Antibody variants against a HicA family toxin

The antibody Fv considered here covers a patch of a type II toxin-antitoxin system HicA family toxin from Actinomycetes. The patch takes in an aspartate-bearing loop, neighbouring strands with basic and hydrophobic side chains, and parts of the helices.

Target sequence: MDKDTRKVLQELERQGFAVRISKGGHPMVYKDGVRITTFSGSASDRRSFRNALAPLKRAGFQWPPTR

Starting design: VH: EVQLVQSGAEVKKPGASVKVSCKASGYTFTSFAIHWVRQAPGQGLEWIGGILPLVDTAFYRRKFQGRVTMTADTSTSTVYMELSSLRSEDTAVYYCARQAKDGQAFAYWGQGTLVTVSS VL: DVQVTQSPSSLSASVGDRVTITCRSSESLVTFAGNNALSWYLHKPGKAPQLLIYEASNRASGVPDRFSGSGSGTDFTLTISSLQPEDFATYYCQQTFDPTRTFGQGTKVEIK

Predicted structure:
């Protein structure tokens, strides 16, 4: 898992989302038990994050993070 | 103050359906899932499922898939759980619960609704 | 689904006793951030369940110091250091690792 993807997943957990890595290596993101999105392809795929960003923001994820 | 207030006790016959409500207050209703947990007499706590109003998505324990439907009404801040094809073993106290803000545990609970299924 | 199993199923104790309840998970409950996704609840007849411990070891708001949680991975323990009259209840562990939120079967703590 590359460094940028790890930072996004850590920020998701910091913001109260749950992250699980599937057996195939795909990050699955949950809010309160509801699966919000799954990163397609490998965990390092930037297109996968961009495609996941809209549903994550709709579920309350703030990116980039505010401090 | 977060509060979850449930509808009153129900008596049903086998084969009927029951719809229990859970009215939420004291927080942004759409931002947290409401989960349902039941306890049958002499039994432990059993998770049934949950619904997250923000994304209008419900998820159910496999055992209840096909018999349970959860819906949310944002205009009244109320979640409904409907259980169909009732059997005597569905006799239980049904609770709604909300997750804590920081963590995945159920910090807030409704008062419970007794559903009795008898012939 | 992740399963959790409690031991013992019941116990008898006196006020002032130290009580220990264990919970074992069918798989590791360690999250991506390194937290242990296990909670403990107290439940009395006619009342809603009450959250005691979240993330294995953190006391919920308003929970007395005599309650503590420990453990990691698959093995977890709830300890009541000095049992009080209001502590006679059934205790449940719950995994919060996967969406199914599975509860243990419960441990009934009865007055001796």
């Amino acid at each position: 898992m590359d460094k940028d993807t790890r930072k996004v997943l850590q920020e998701l957990e910091r913001q109260g989302f749950a992250v699980r890595i599937s057996k195939g290596g795909h990050p699955m993101v949950y809010k309160d038990g509801v699966r919000i999105t799954t990163f397609s392809g490998s965990a390092s795929d930037r297109r996968s994050f961009r495609n996941a960003l809209a549903p994550l923001k709709r579920a309350g994820f703030q990116w980039p993070p505010t401090r | 103050e977060v509060q979850l207030v449930q509808s009153g006790a129900e008596v049903k016959k086998p084969g009927a359906s029951v719809k229990v409500s859970c009215k939420a207050s004291g927080y942004t209703f759409t931002s947290f899932a409401i989960h349902w947990v039941r306890q049958a007499p002499g039994q432990g706590l059993e998770w049934i499922g949950g619904i997250l109003p923000l994304v209008d998505t419900a998820f159910y324990r496999r055992k209840f898939q096909g018999r349970v439907t959860m819906t949310a009404d944002t205009s009244t801040s109320t979640v409904y759980m409907e259980l169909s094809s009732l059997r005597s073993e569905d006799t239980a106290v049904y609770y709604c619960a909300r997750q804590a803000k920081d963590g995945q545990a159920f910090a807030y609970w409704g008062q419970g609704t007794l559903v009795t299924v008898s012939s | 689904d992740v399963q959790v199993t409690q031991s013992p199923s019941s116990l008898s104790a006196s006020v002032g006793d130290r009580v220990t309840i264990t919970c074992r998970s069918s798989e590791s409950l360690v999250t991506f951030a390194g937290n242990n996704a296990l909670s403990w609840y107290l439940h009395k007849p006619g009342k809603a369940p009450q959250l005691l411990i979240y993330e294995a070891s953190n006391r919920a708001s308003g929970v007395p110091d005599r309650f503590s949680g420990s453990g990691s991975g698959t093995d977890f323990t709830l300890t009541i250091s000095s049992l009080q009259p209001e502590d006679f209840a059934t205790y449940y562990c719950q995994q919060t690792f996967d969406p199914t939120r599975t509860f243990g079967q419960g441990t009934k703590v009865e007055i001796k």

All structures and binding effects described here come from computation, not from measurement. Binder residues are marked HC (heavy chain) or LC (light chain), and unmarked residues belong to the target. Numbering runs sequentially along each chain.

Problem 1. What does HC Leu52→Val, in CDR-H2, do to the starting design?

Solution. It is predicted to impair binding. HC Leu52 rests against Lys31 and Val34 of the target. The shorter valine may fail to reach them, but this variant could not be placed reliably, so its contacts are unknown. Leucine stays.

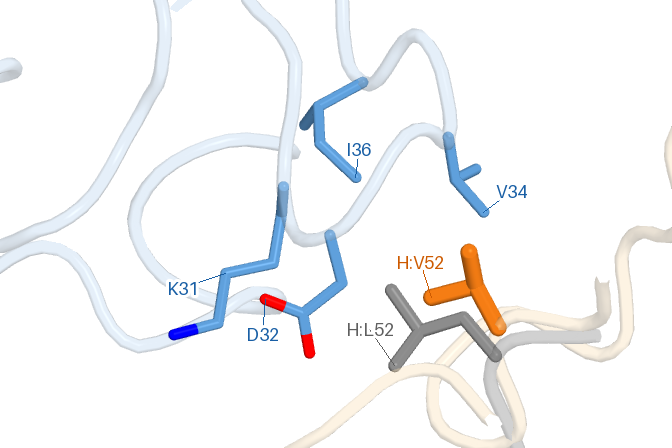
HC Leu52→Val, overlaid on the earlier pose near Lys31, Asp32, Val34 and Ile36, with the old side chain gray, the new one orange and target residues blue. These views use one predicted model apiece and draw its polar contacts as dashes; the text goes by what most predictions agree on, which may be fewer bonds.

Problem 2. How does HC Phe32→Tyr, in CDR-H1, compare with the start?

Solution. Predicted binding is about the same. Either ring only grazes the target's Asp32, so the added hydroxyl seems to have little to offer. The mutation is not kept.

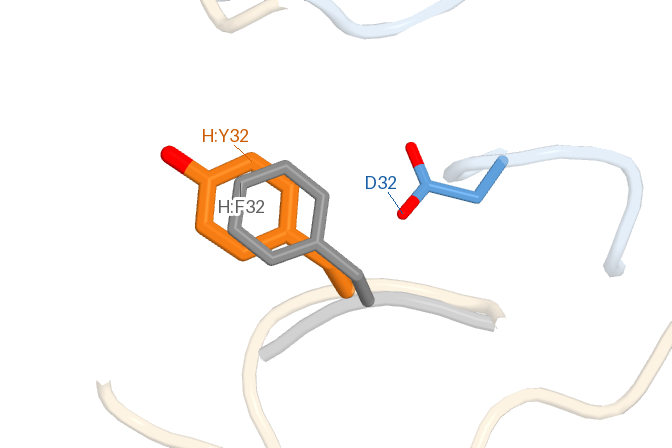
HC Phe32→Tyr beside target Asp32.

Problem 3. What follows from LC Phe97→Ile, in CDR-L3?

Solution. Binding is predicted to hold steady. The ring lies against Arg20, which isoleucine hardly reaches, while HC Gln99 gains a hydrogen bond to the Gly16 backbone. These changes may offset each other, and phenylalanine is retained.

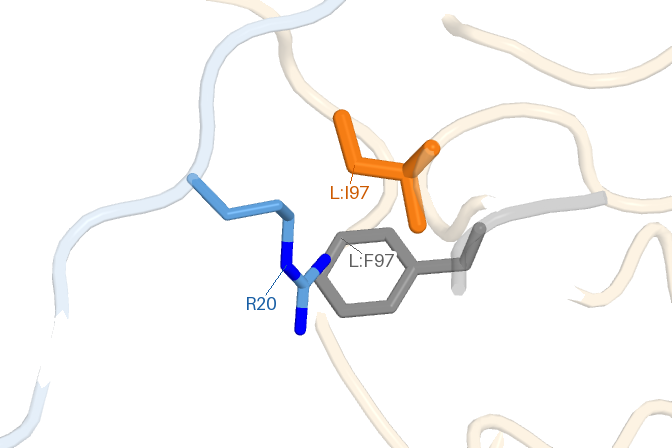
LC Phe97→Ile beside target Arg20.

Problem 4. How does the design fare with HC Thr57→Val, in CDR-H2?

Solution. There is little predicted change in binding. The side chains are similar in shape and both lean on Val34, suggesting that the hydroxyl is dispensable. Elsewhere, the HC Ser31 backbone gains a hydrogen bond to Lys31, and LC Glu27 loses its salt bridge with Arg20. The start remains the best design so far.

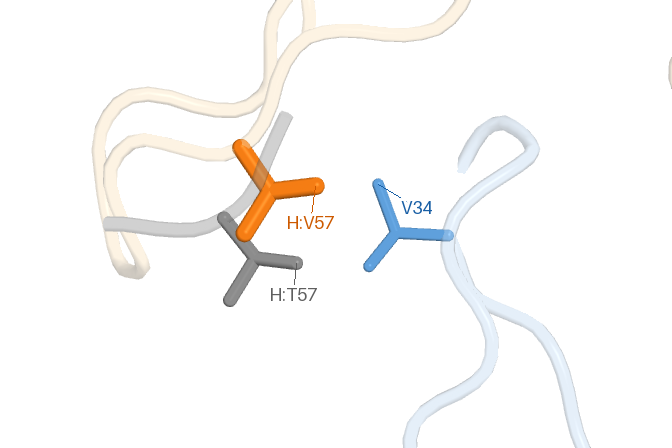
HC Thr57→Val beside target Val34.

Problem 5. What is the effect of HC Gln99→Arg, in CDR-H3?

Solution. This mutation is predicted to boost binding. Glutamine touches Asp32 and hydrogen-bonds to it, whereas arginine forms a salt bridge with it and also reaches Gly16. LC Arg101 gains a salt bridge to Asp32 as well. A positive charge probably suits this carboxylate better than a neutral amide does. HC Arg99 is carried forward.

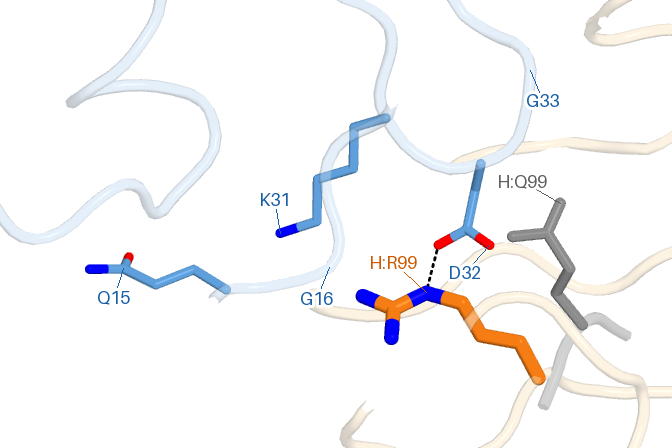
HC Gln99→Arg among target Gln15, Gly16, Lys31, Asp32 and Gly33.

Problem 6. On that new background, what does HC Phe59→Tyr do in CDR-H2?

Solution. It is predicted to diminish binding. Phenylalanine covers Asp32, Gly33 and Val34, but tyrosine only brushes Gly33. The hydroxyl may be hard to accommodate, shifting the ring off the loop. Phenylalanine stays.

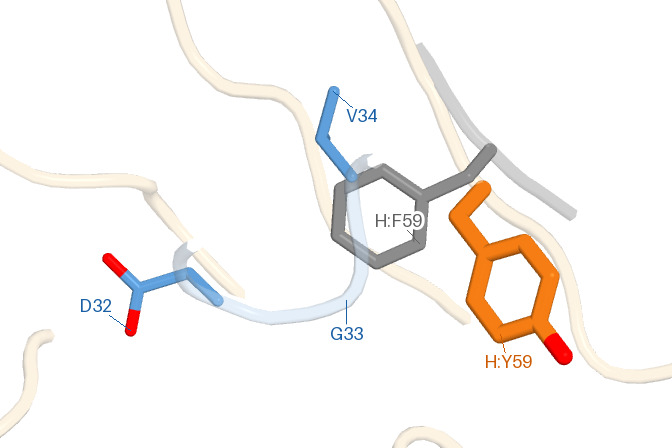
HC Phe59→Tyr near target Asp32, Gly33 and Val34.

Problem 7. What happens with HC Thr57→Phe, in CDR-H2?

Solution. The change is predicted to impair binding and is dropped. Threonine sits against Val34, where a rigid aromatic ring may not fit. That explanation is tentative, because the variant's modelled position on the target is uncertain.

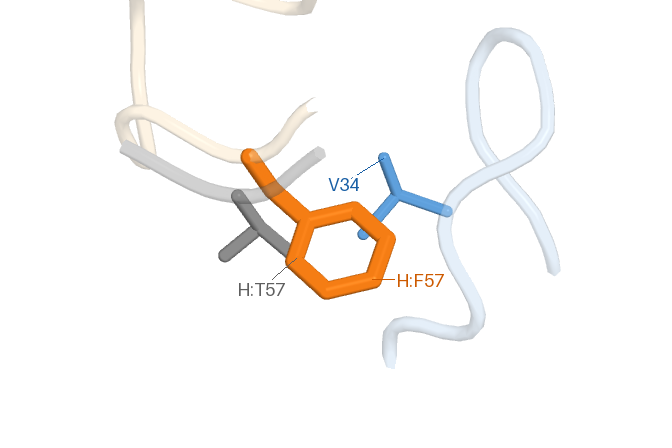
HC Thr57→Phe beside target Val34.

Problem 8. How does LC Phe32→Ile, in CDR-L1, affect the design?

Solution. It is predicted to improve binding. Phenylalanine spreads across Met1, Arg6, Leu9, Gln10 and Val19. Isoleucine settles against Leu9, Glu13 and Val19 and keeps the backbone hydrogen bond to Glu13, although LC Ala33 no longer rests on that residue. A branched aliphatic side chain may fit the hydrophobic spot between helix and strand more snugly, despite covering less of the target. LC Ile32 joins HC Arg99 in the best design so far.

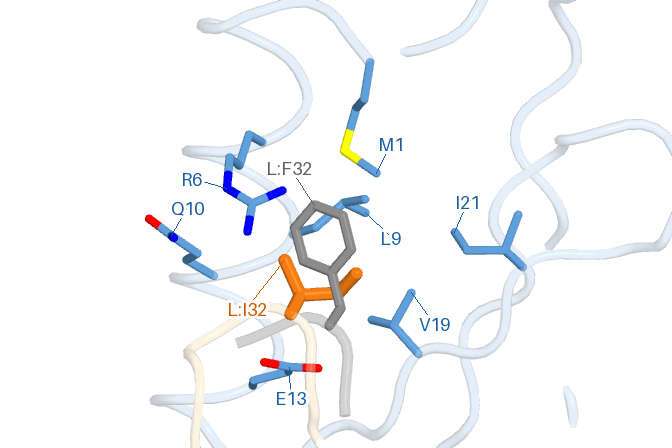
LC Phe32→Ile among target Met1, Arg6, Leu9, Gln10, Glu13, Val19 and Ile21.

Problem 9. What comes of HC Phe59→Gln, in CDR-H2?

Solution. Glutamine is predicted to diminish binding. It gives up the ring's packing along Asp32, Gly33 and Val34, and merely skims Gly33. Hydrogen bonds from HC His35 to Asp32 and from the LC Ile32 backbone to Glu13 disappear, as does the LC Glu27 salt bridge. HC Arg99 gains a hydrogen bond to the Gln15 backbone but nears the like-charged Lys31. Taken with the tyrosine result, this suggests a preference for a wholly nonpolar ring, and phenylalanine stays.

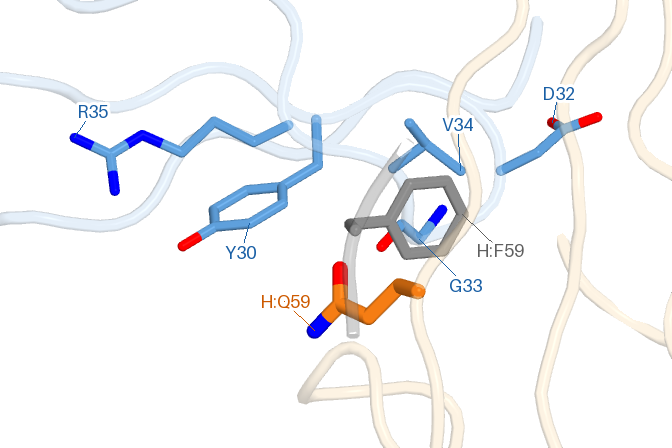
HC Phe59→Gln near target Tyr30, Asp32, Gly33, Val34 and Arg35.

Problem 10. What does HC Ser31→Met do in CDR-H1?

Solution. It is predicted to impair binding. Serine scarcely meets Lys31, whereas methionine hydrogen-bonds to it through the binder's backbone, and LC Ala33 regains its packing against Glu13. These gains do not explain the result, though HC Arg99 also comes close to Lys31 and repulsion may contribute. Serine is retained.

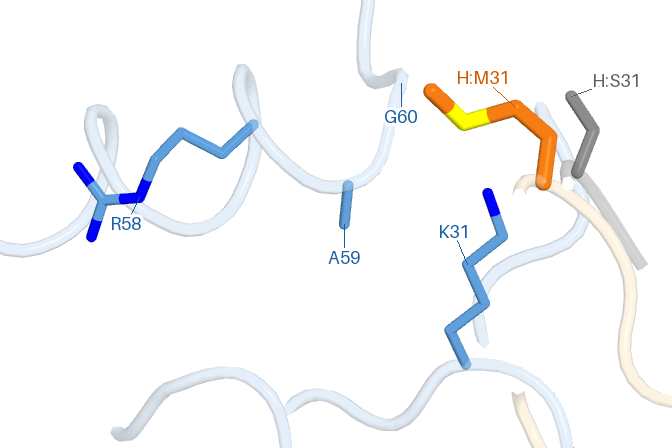
HC Ser31→Met near target Lys31, Arg58, Ala59 and Gly60.

Problem 11. How does the design respond to HC Ala33→Ser, in CDR-H1?

Solution. The mutation is predicted to diminish binding sharply. Alanine touches Asp32 and makes a backbone hydrogen bond to it, and serine also touches and hydrogen-bonds to it. However, HC Arg99 loses its salt bridge with Asp32 and now lies by the Gln15 backbone and Lys31, while LC Ile32 loses its hold on Glu13. The added hydroxyl may crowd the aspartate and displace its charged partner. Serine is not adopted here.

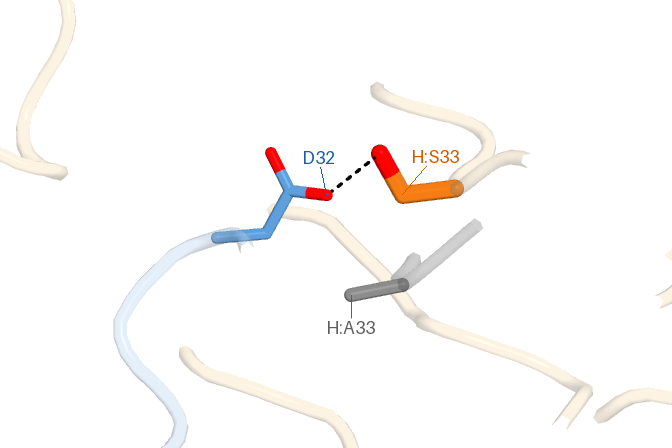
HC Ala33→Ser beside target Asp32.

Problem 12. How does it respond to HC Ala33→Gly, at the same position?

Solution. Glycine is predicted to boost binding. The backbone hydrogen bond to Asp32 survives without the methyl group's packing. HC Val55 now meets Ala59, and LC Ile32 reaches Ile21. In exchange, HC Leu52 leaves Val34, LC Thr31 loses a hydrogen bond to Glu13, and LC Arg101 loses its salt bridge with Asp32. Glycine, alanine and serine rank from smallest to largest, suggesting that room near Asp32 helps the binder settle. HC Gly33 is carried forward.

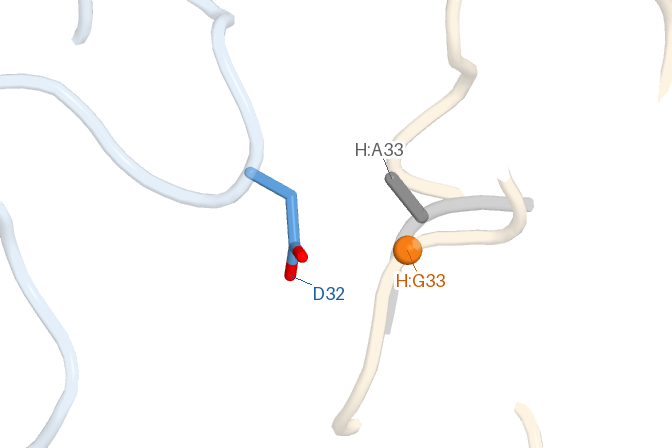
HC Ala33→Gly beside target Asp32.

Problem 13. What is the result of HC Thr57→Gln, in CDR-H2?

Solution. Predicted binding is essentially unchanged. Glutamine leans on Val34, as threonine and valine do, so the site appears to accept small or flexible side chains, polar or not. Threonine stays.

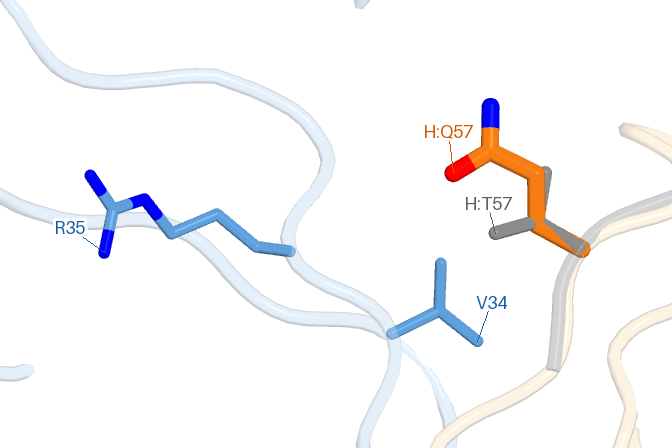
HC Thr57→Gln near target Val34 and Arg35.

Problem 14. What does HC Arg99→Gln, in CDR-H3, do to the best design so far?

Solution. Restoring glutamine is predicted to impair binding greatly. The salt bridge with Asp32 goes, and glutamine hydrogen-bonds to the Gly16 backbone instead. HC Val55 also leaves Ala59. New contacts from HC Leu54 to Arg58, HC Gln104 to the Phe17 backbone and LC Thr31 to Glu13 apparently cannot replace the charge pair. Arginine is kept.

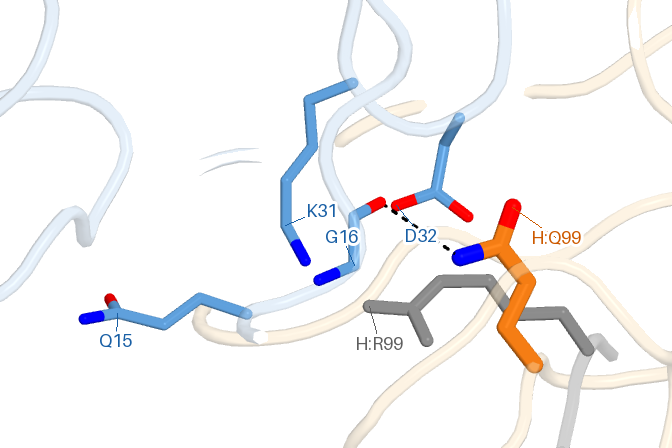
HC Arg99→Gln among target Gln15, Gly16, Lys31 and Asp32.

Problem 15. What follows from LC Asp98→Lys, in CDR-L3?

Solution. It is predicted to diminish binding by a wide margin. Aspartate forms a salt bridge with Arg20, whereas lysine lays a positive side chain against that arginine. The LC Glu27 bridge to Arg20 is lost too. Electrostatic mismatch probably outweighs gains elsewhere, such as HC Leu52 returning to Val34. Aspartate stays.

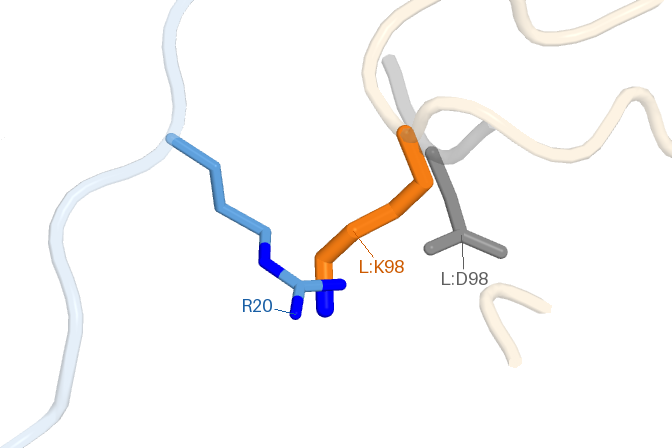
LC Asp98→Lys beside target Arg20.

Problem 16. How does HC Arg99→Tyr, in CDR-H3, compare?

Solution. Tyrosine is predicted to impair binding severely. It rests on Asp32 but cannot form a salt bridge, and it lacks arginine's contact with Gly16. Bulk seems to be no substitute for charge, so arginine remains.

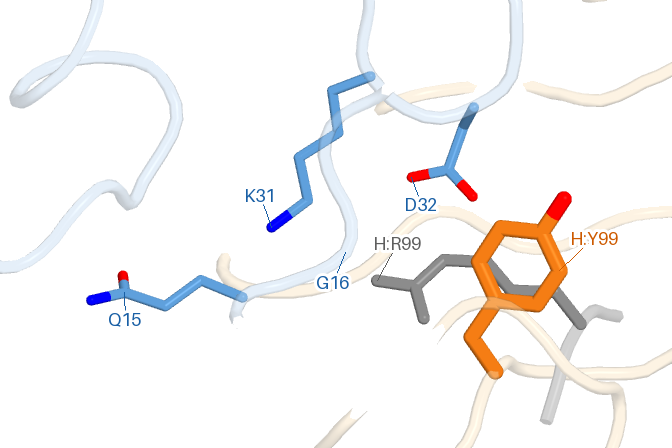
HC Arg99→Tyr among target Gln15, Gly16, Lys31 and Asp32.

The best design overall carries HC Ala33→Gly + HC Gln99→Arg + LC Phe32→Ile. Together these mutations are predicted to improve binding greatly over the start, and the interface is modelled with confidence.

Final design: VH: EVQLVQSGAEVKKPGASVKVSCKASGYTFTSFGIHWVRQAPGQGLEWIGGILPLVDTAFYRRKFQGRVTMTADTSTSTVYMELSSLRSEDTAVYYCARRAKDGQAFAYWGQGTLVTVSS VL: DVQVTQSPSSLSASVGDRVTITCRSSESLVTIAGNNALSWYLHKPGKAPQLLIYEASNRASGVPDRFSGSGSGTDFTLTISSLQPEDFATYYCQQTFDPTRTFGQGTKVEIK

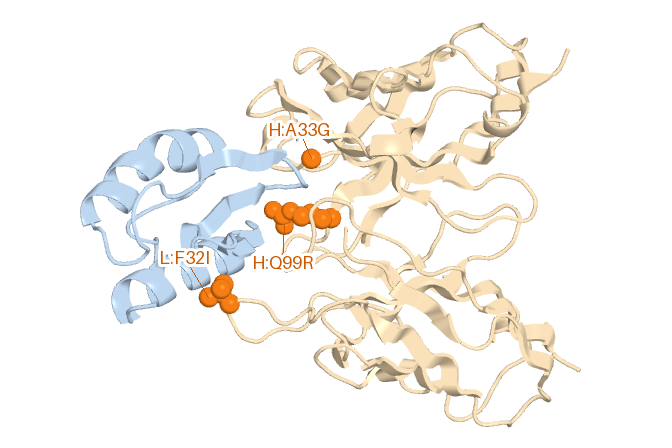
The final complex, with the target pale blue, the binder pale orange and side chains that differ from the start as orange spheres.

Against this target, the predictions favor a binder organized around Asp32: arginine at HC 99 to pair with its charge, and glycine at HC 33 to offer a backbone hydrogen bond with minimal bulk, alongside a hydrogen bond from HC His35. Arg20 is met by the acidic LC Glu27 and LC Asp98. For hydrophobic packing, the predictions favor isoleucine at LC 32 against Leu9, Val19 and Ile21, phenylalanine at HC 59 over the target's Gly33, and leucine at HC 52 along Lys31.

HC 32 tolerates tyrosine, LC 97 isoleucine, and HC 57 valine or glutamine, with no clear predicted gain. The predictions argue most strongly against neutral replacements at HC 99, serine at HC 33 and positive charge at LC 98. They also disfavor polar groups at HC 59, the shorter valine at HC 52, phenylalanine at HC 57 and methionine at HC 31.